The nanobody in this example covers a mixed surface on its target, a bacterial colicin E3-like ribonuclease domain-containing protein. The site includes a short helical stretch bearing a glutamate, a glycine-containing loop that leads into a lysine and an arginine, and a neighbouring patch of aliphatic side chains. All structures and statements about binding here come from calculation, and none from experiment.

Target sequence: MAGKPIPHPSILDEFEKLGARDGVQRWRSHGGKRLYEWDALHGEVEVYDRRGNHLGALDPHTGDLIKTARKGRRIDV

Starting nanobody: QVQLVESGGGLVQAGGSLRLSCAASGRTFSLYSIAWFRQAPGKEREFVAAVTKRGNTYYADSVKGRFTISRDNAKNTVFLQMNSLKPEDTAVYYCAAMLDALDDLDEEEFPYWGQGTQVTVSS

Computed backbone of the complex, before any changes:
Amino acid sequence: MAGKPIPHPSILDEFEKLGARDGVQRWRSHGGKRLYEWDALHGEVEVYDRRGNHLGALDPHTGDLIKTARKGRRIDV
Amino acid sequence: QVQLVESGGGLVQAGGSLRLSCAASGRTFSLYSIAWFRQAPGKEREFVAAVTKRGNTYYADSVKGRFTISRDNAKNTVFLQMNSLKPEDTAVYYCAAMLDALDDLDEEEFPYWGQGTQVTVSS
Repeated sequence: MAGKPIPHPSILDEFEKLGARDGVQRWRSHGGKRLYEWDALHGEVEVYDRRGNHLGALDPHTGDLIKTARKGRRIDV
Repeated sequence: QVQLVESGGGLVQAGGSLRLSCAASGRTFSLYSIAWFRQAPGKEREFVAAVTKRGNTYYADSVKGRFTISRDNAKNTVFLQMNSLKPEDTAVYYCAAMLDALDDLDEEEFPYWGQGTQVTVSS
């Protein structure tokens, strides 16, 4: 099954689109303190700090935090 | 994708009050956290107060007890009630907006800024 598509509009529309990393599209906040990736399995926006530590998951429509950080979850930066 | 316009600035004597307004247009206002910053001549811009999309409020120590921030999402407006004004409050006041899910209100993370409104407090 294909994953859930990014909704349009979404909060990702307001962030800087970076190139794909390991086949996964990444976005960056205006000041560079936050990184975002689309979680197609759950239909959520994963948020990370600038060092790649997981901070939680966001509702793609509202930006509300819907899941807290998962300990040890990281992305390469 | 939000535009901000401040109003309500002016000249007031020390001990007086002013109410600043920040009117927003564009994308759904209720999704944004709004902050006020100010900049006095020759000084760096500094945080004053913020109201998050969830309604949490934050204040700089220098204004606590004197300033109150509030928002009216139906009118797409944020207010800054400034009481007991001091000459040290003289500055250009800016409103700024961001999509903030984590209440991390660092100035560099705000992409949207108004043009500013002058507040002058005479002694």

Residues are numbered sequentially along each chain, without an antibody numbering scheme.

In the starting model, the binder's R27, Y32, L99 and Y112 gather around target E14. Binder L31 rests on target T62, while K53 hydrogen bonds to the T62 backbone and pairs with target D64. CDR3 covers the rest of the site: L102 lies against target R34 and L65, D104 and D106 face the basic K33 and R34, and E109 and P111 meet the loop that begins at target S29. Each variant is made from, and compared with, the best design so far, called the working design.

## Variant 1: L102H

L102H, in CDR3, comes out behind in the prediction. The leucine lies against target R34 and L65, whereas the histidine meets V47 and L55. Elsewhere, binder R54 gains a salt bridge to target D64 and binder E108 a backbone hydrogen bond to target G31, but D104 loses its salt bridge to target K33. A polar imidazole may be a poor match for these aliphatic neighbours. Leucine stays.

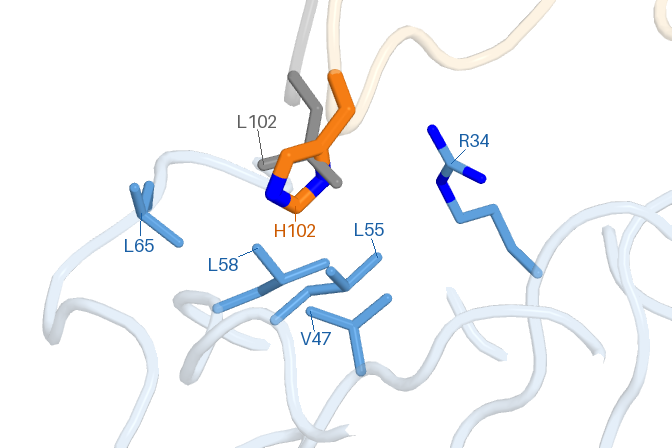
L102H beside target R34, V47, L55, L58 and L65, with the old side chain in gray, the new one in orange and target residues in blue. In every panel, a dashed line is a polar contact in that particular model; a bond that most other predictions lack is treated as absent in the text.

## Variant 2: D106N

With D106N, the nanobody is expected to be a weaker binder. This CDR3 aspartate rests against target K33 and forms a salt bridge with it, while asparagine only grazes the lysine. Because the two side chains are nearly the same shape, the result points to the negative charge as the useful feature. The change is dropped.

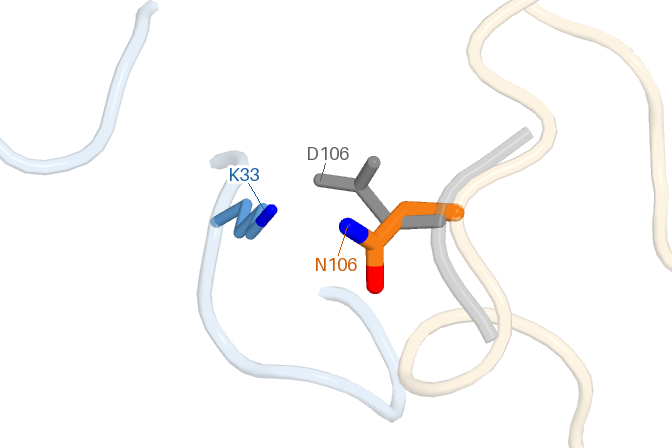
D106N and target K33.

## Variant 3: Y112M

Y112M falls behind the working design in the prediction. The tyrosine, at the end of CDR3, both lies against target E14 and hydrogen bonds to it. Methionine has no side-chain donor for a carboxylate and hardly reaches the glutamate. The lost hydrogen bond is a likely cost, and tyrosine remains.

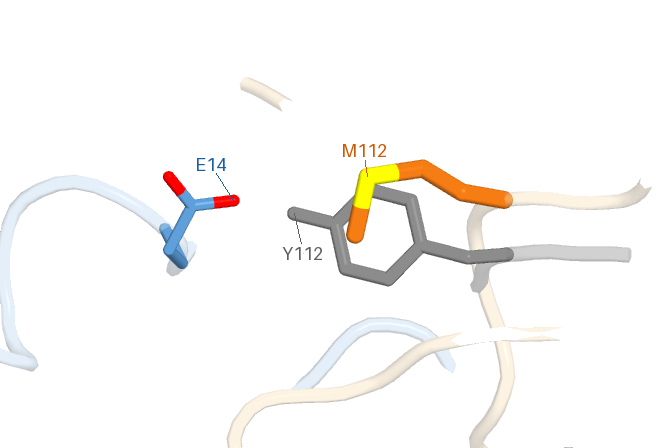
Y112M and target E14.

## Variant 4: L31P + L102K

L31P + L102K is expected to be a much weaker binder. The variant cannot be placed reliably on the target, so its contacts are unknown. In the working design, L31 of CDR1 touches target T62, and L102 touches target R34 and L65. Proline could distort CDR1, and lysine would bring a positive charge close to an arginine and a leucine. Either could be responsible, and neither is kept.

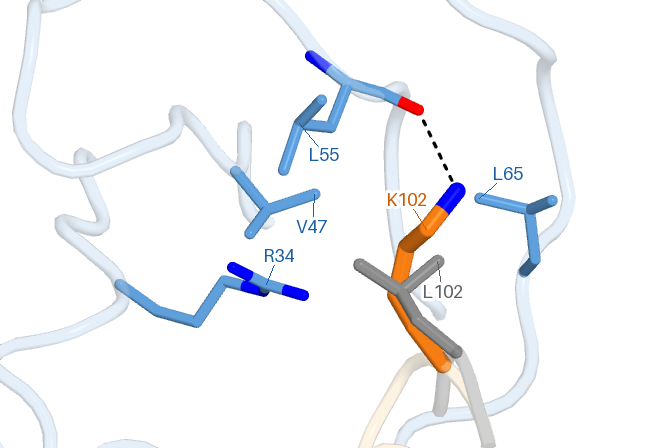
L102K among target R34, V47, L55 and L65.

## Variant 5: A101R + Y112M

The prediction puts A101R + Y112M far behind, with no dependable model of the complex. A101 of CDR3 only brushes target L58, G63 and L65, and a long, charged arginine may not fit there. Y112M, which removes a hydrogen bond to target E14, is already unfavourable alone. The larger setback here suggests that arginine adds a penalty, although it is never tested by itself. Both changes are discarded.

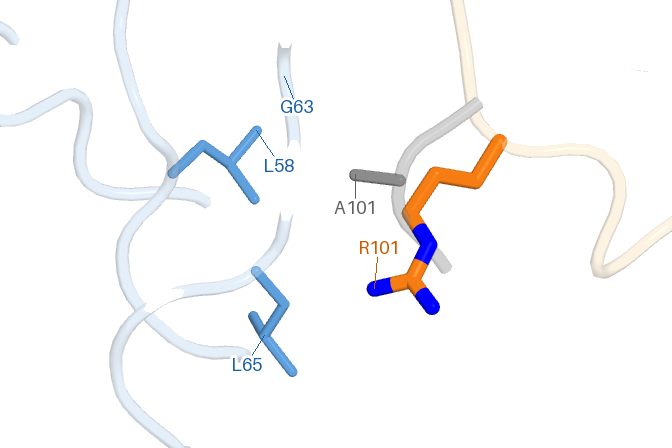
A101R near target L58, G63 and L65.

## Variant 6: Y32L + L102Y

Y32L + L102Y also comes out far behind in the prediction, and its position on the target is uncertain. Leucine cannot reproduce the hydrogen bond that Y32 of CDR1 makes to target E14. At binder position 102, tyrosine would introduce a larger ring and a hydroxyl near target R34 and L65. The pair says little about either change separately, and the working design stands.

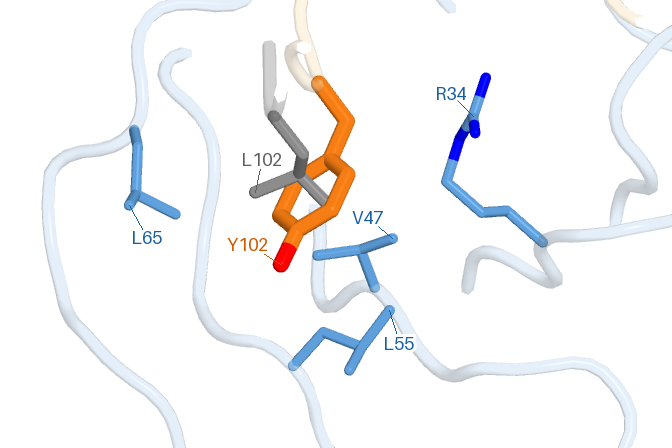
L102Y among target R34, V47, L55 and L65.

## Variant 7: D106S + E109D

For D106S + E109D, much weaker binding is predicted, and no trustworthy complex emerges. Serine removes the charge that pairs with target K33. E109, also in CDR3, hydrogen bonds to target S29 and to the backbone of G31, G32 and K33. Aspartate keeps the charge but is one methylene shorter, so it may not reach into that loop. Neither change is adopted.

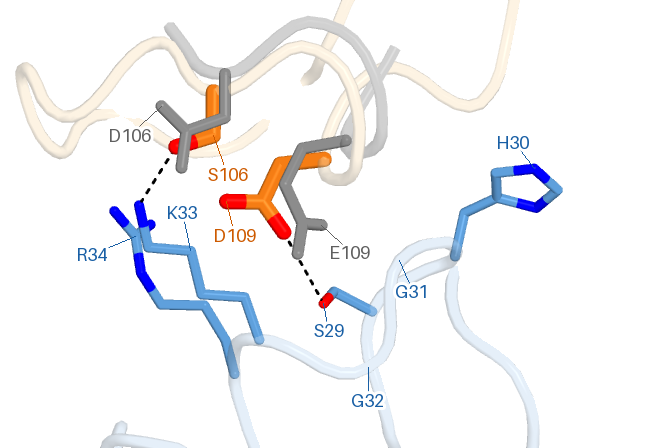
D106S + E109D beside the target segment from S29 to R34.

## Variant 8: P111R

P111R comes out about level in the prediction. The CDR3 proline rests against target H30. Arginine preserves that contact and adds a salt bridge to target E14 and a hydrogen bond to its backbone. These additions bring no clear benefit, perhaps because ordering a flexible side chain and losing the rigid proline offset them. The working design keeps proline.

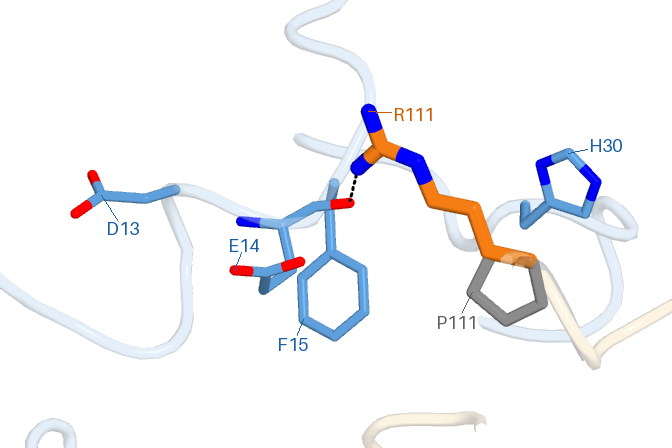
P111R with target D13, E14, F15 and H30.

## Variant 9: E108A

E108A comes out ahead in the prediction. Glutamate and alanine alike make only glancing contact with target H30 and G31, so the direct contacts do not explain the gain. Elsewhere, binder A101 now settles against target L65. Removing an unpaired charge from a very acidic CDR3 may help the loop adopt its bound shape. This variant becomes the working design.

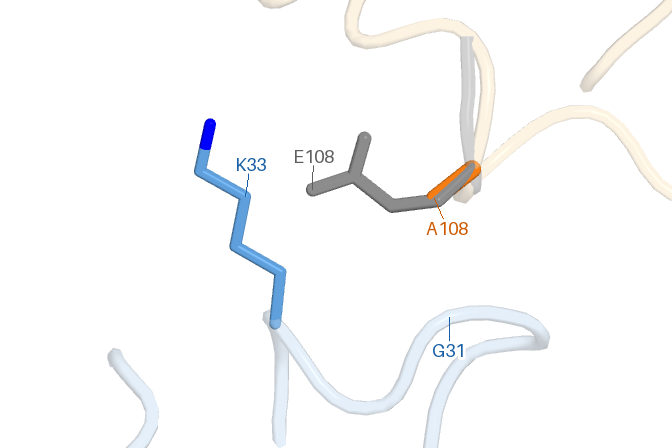
E108A near target G31 and K33.

## Variant 10: D104E + E109D

D104E + E109D is expected to bind much more weakly, and the model cannot settle on a placement. D104 of CDR3 lies against target K33 and R34 and forms salt bridges with both, while E109 holds the adjacent target loop. The changes preserve charge but lengthen one side chain and shorten the other. Reach therefore appears to matter at one or both positions. The working design is unchanged.

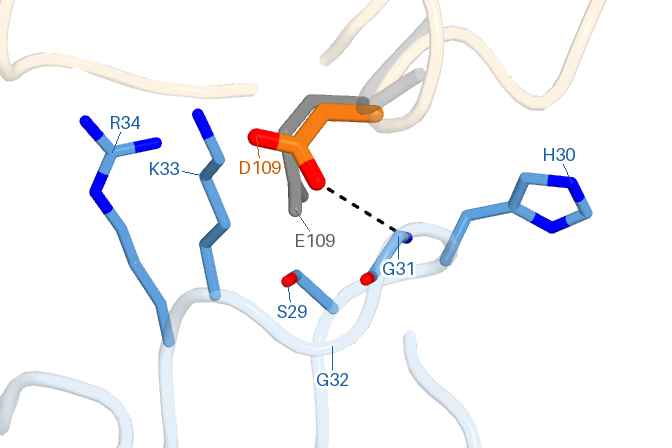
E109D beside the target segment from S29 to R34.

## Variant 11: L102F + A108R

With L102F + A108R, the nanobody is expected to be a stronger binder. In the working design, L102 touches target R34, L55 and L65, and phenylalanine keeps these neighbours while also reaching V47. R108, like the alanine, only skims target H30 and G31. Some close contacts disappear: those of binder A101 with target D64 and L65, and the packing of binder D104 against target R34.

Fuller coverage of the aliphatic patch by a nonpolar ring is a plausible explanation, but the contribution of R108 cannot be separated from it. Both changes are carried forward.

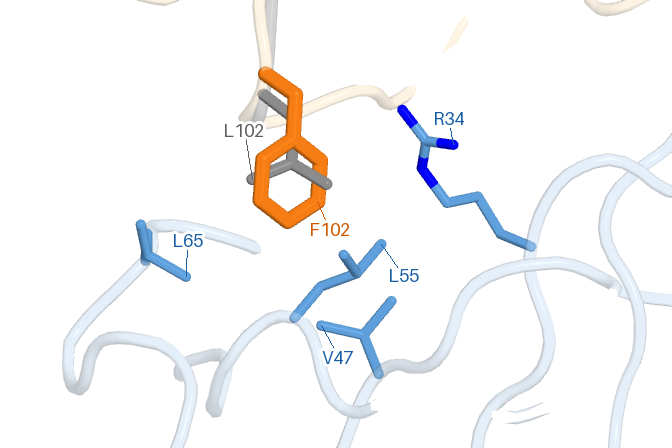
L102F among target R34, V47, L55 and L65.

## Variant 12: F102H + P111N

F102H + P111N drops far behind in the prediction. Histidine hydrogen bonds to the backbone of target L55 but gives up the phenylalanine's packing with R34, V47, L55 and L65. Asparagine still touches target H30, as proline does. Together with variant 1, this suggests that the patch prefers a nonpolar partner, though replacing the proline may also loosen CDR3. F102 and P111 stay.

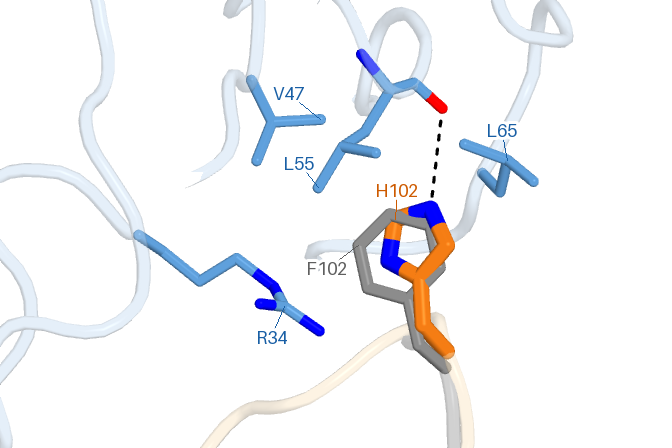
F102H among target R34, V47, L55 and L65.

## Variant 13: R108S + E109A

Much weaker binding is expected of R108S + E109A, for which no reliable complex is found. R108 lies at the fringe of the interface, whereas alanine at binder position 109 removes the carboxylate that holds the target loop from S29 to K33. That makes E109A the likelier cause, without proving it. Both changes are set aside.

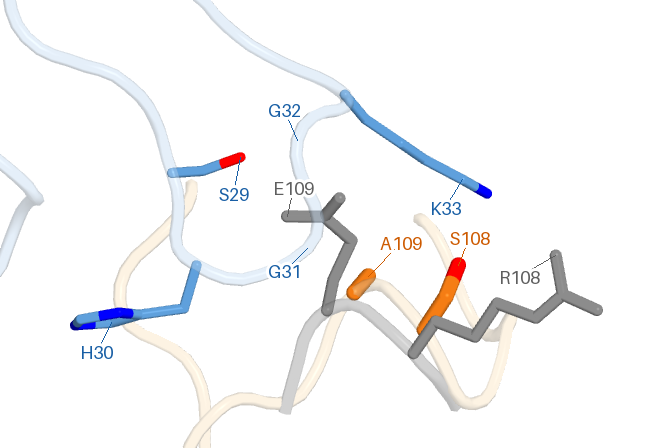
R108S + E109A beside the target loop from S29 to K33.

## Variant 14: L99K + E109L

L99K + E109L comes out far behind in the prediction and has no well-defined position on the target. L99 of CDR3 sits against target I11, E14 and F15. Lysine might pair with the glutamate, but would also carry a charge toward the hydrophobic residues. Leucine at binder position 109 cannot accept hydrogen bonds from the target loop. Either mismatch could matter, and neither change is retained.

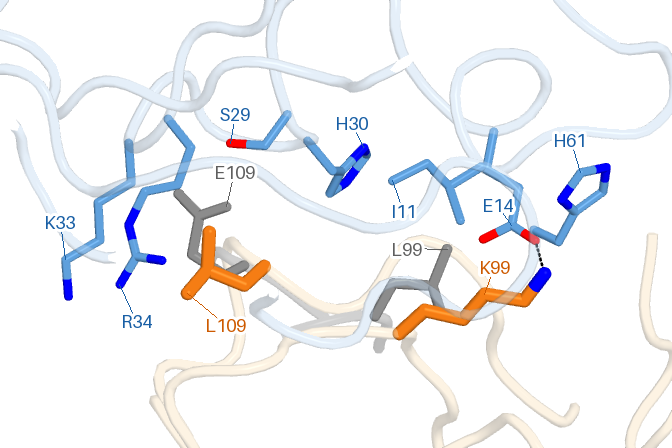
L99K + E109L with target I11, E14, S29, H30, K33, R34 and H61.

## Variant 15: D106Y

D106Y alone is expected to make a much weaker binder, and its complex cannot be modelled with confidence. Like asparagine, tyrosine lacks the charge for the salt bridge to target K33. Its bulk may also crowd the lysine or disturb CDR3, which would account for the larger setback. Aspartate stays.

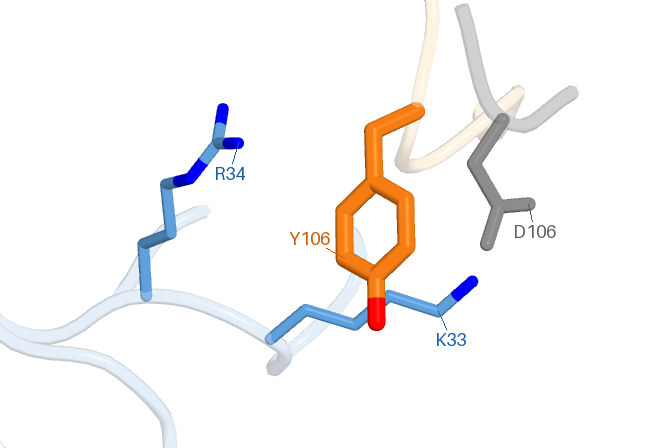
D106Y beside target K33 and R34.

## Variant 16: L99V + Y112H

The prediction places L99V + Y112H ahead. Valine keeps the leucine's contacts with target E14 and F15 but no longer reaches I11. Histidine keeps a hydrogen bond to E14 without the tyrosine's close packing. Unlike the lysine and methionine tried earlier, these residues preserve the chemistry of each position: nonpolar at 99 and hydrogen bonding at 112. The contacts do not show why the smaller pair does better, or which change is responsible. Both enter the working design.

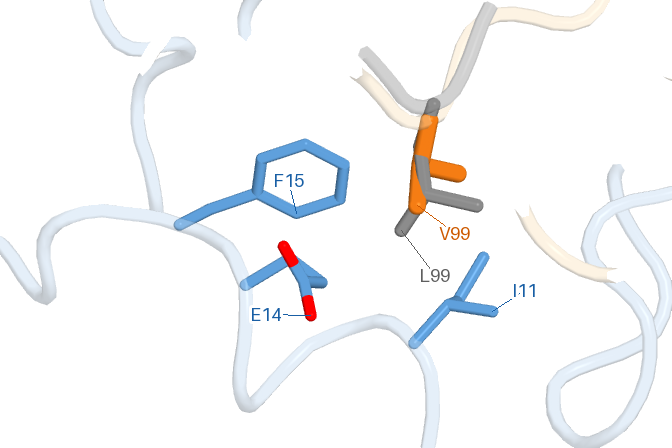
L99V with target I11, E14 and F15.

## Variant 17: D106S + F110L

D106S + F110L finishes far behind in the prediction, without a credible placement of its own. Serine again removes the charge facing target K33. F110 only brushes target H30, but its ring might support the CDR3 fold. The outcome fits the other replacements of D106, though F110L may contribute. Neither change is kept.

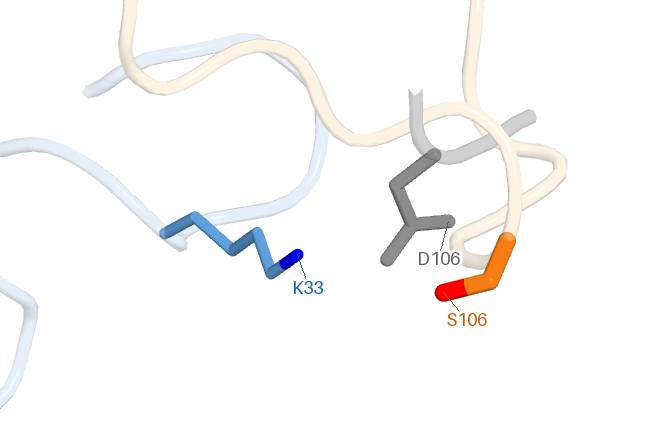
D106S beside target K33, with the variant laid onto the earlier design's pose.

## The resulting design

The best design overall is variant 16, which differs from the start by L99V + L102F + E108R + Y112H. It is expected to be a much stronger binder than the starting nanobody, and its interface is modelled with confidence. In this model, binder F102 covers target V47, L55 and L65, while D100 joins D104 in pairing with target R34.

Final nanobody: QVQLVESGGGLVQAGGSLRLSCAASGRTFSLYSIAWFRQAPGKEREFVAAVTKRGNTYYADSVKGRFTISRDNAKNTVFLQMNSLKPEDTAVYYCAAMVDAFDDLDEREFPHWGQGTQVTVSS

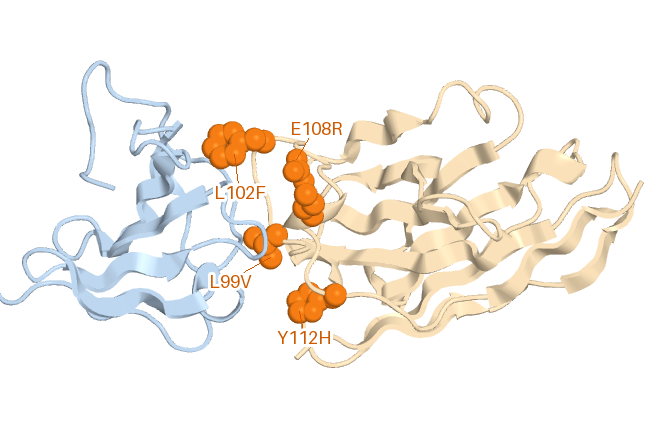
The whole final complex, with the target in pale blue, the binder in pale orange and the side chains that differ from the start as orange spheres.

## What this target asks of a binder

The predictions favor acidic side chains facing target K33 and R34, supplied here by binder D100, D104 and D106. The evidence is clearest for D106, where even the similarly shaped asparagine falls behind. They also favor glutamate at binder position 109, hydrogen bonded into the target loop from S29 to K33. Every variant that replaces it falls far behind, although each carries another change as well.

Over target V47, L55 and L65, the predictions favor a large nonpolar residue at binder position 102, with phenylalanine in the best design. Histidine is disfavored there, and lysine and tyrosine appear only in pairs that fare poorly. Neighbouring position 101 is probably best left small.

Around target E14, the favored arrangement has hydrogen bond donors at binder positions 32 and 112, a salt bridge from R27, and a nonpolar residue at 99 that also meets target F15. Binder L31 and K53 hold the edge at target T62 and D64 in both the starting and final models, though neither is tested alone. There is more latitude at binder position 108, where alanine and arginine both occur in improved designs, and at 111, where arginine matches proline.

The changes to avoid, on these predictions, are those that neutralize the acid facing K33, shorten or remove the carboxylate in the target loop, take a hydrogen bond donor away from E14, or put polar groups on the aliphatic patch.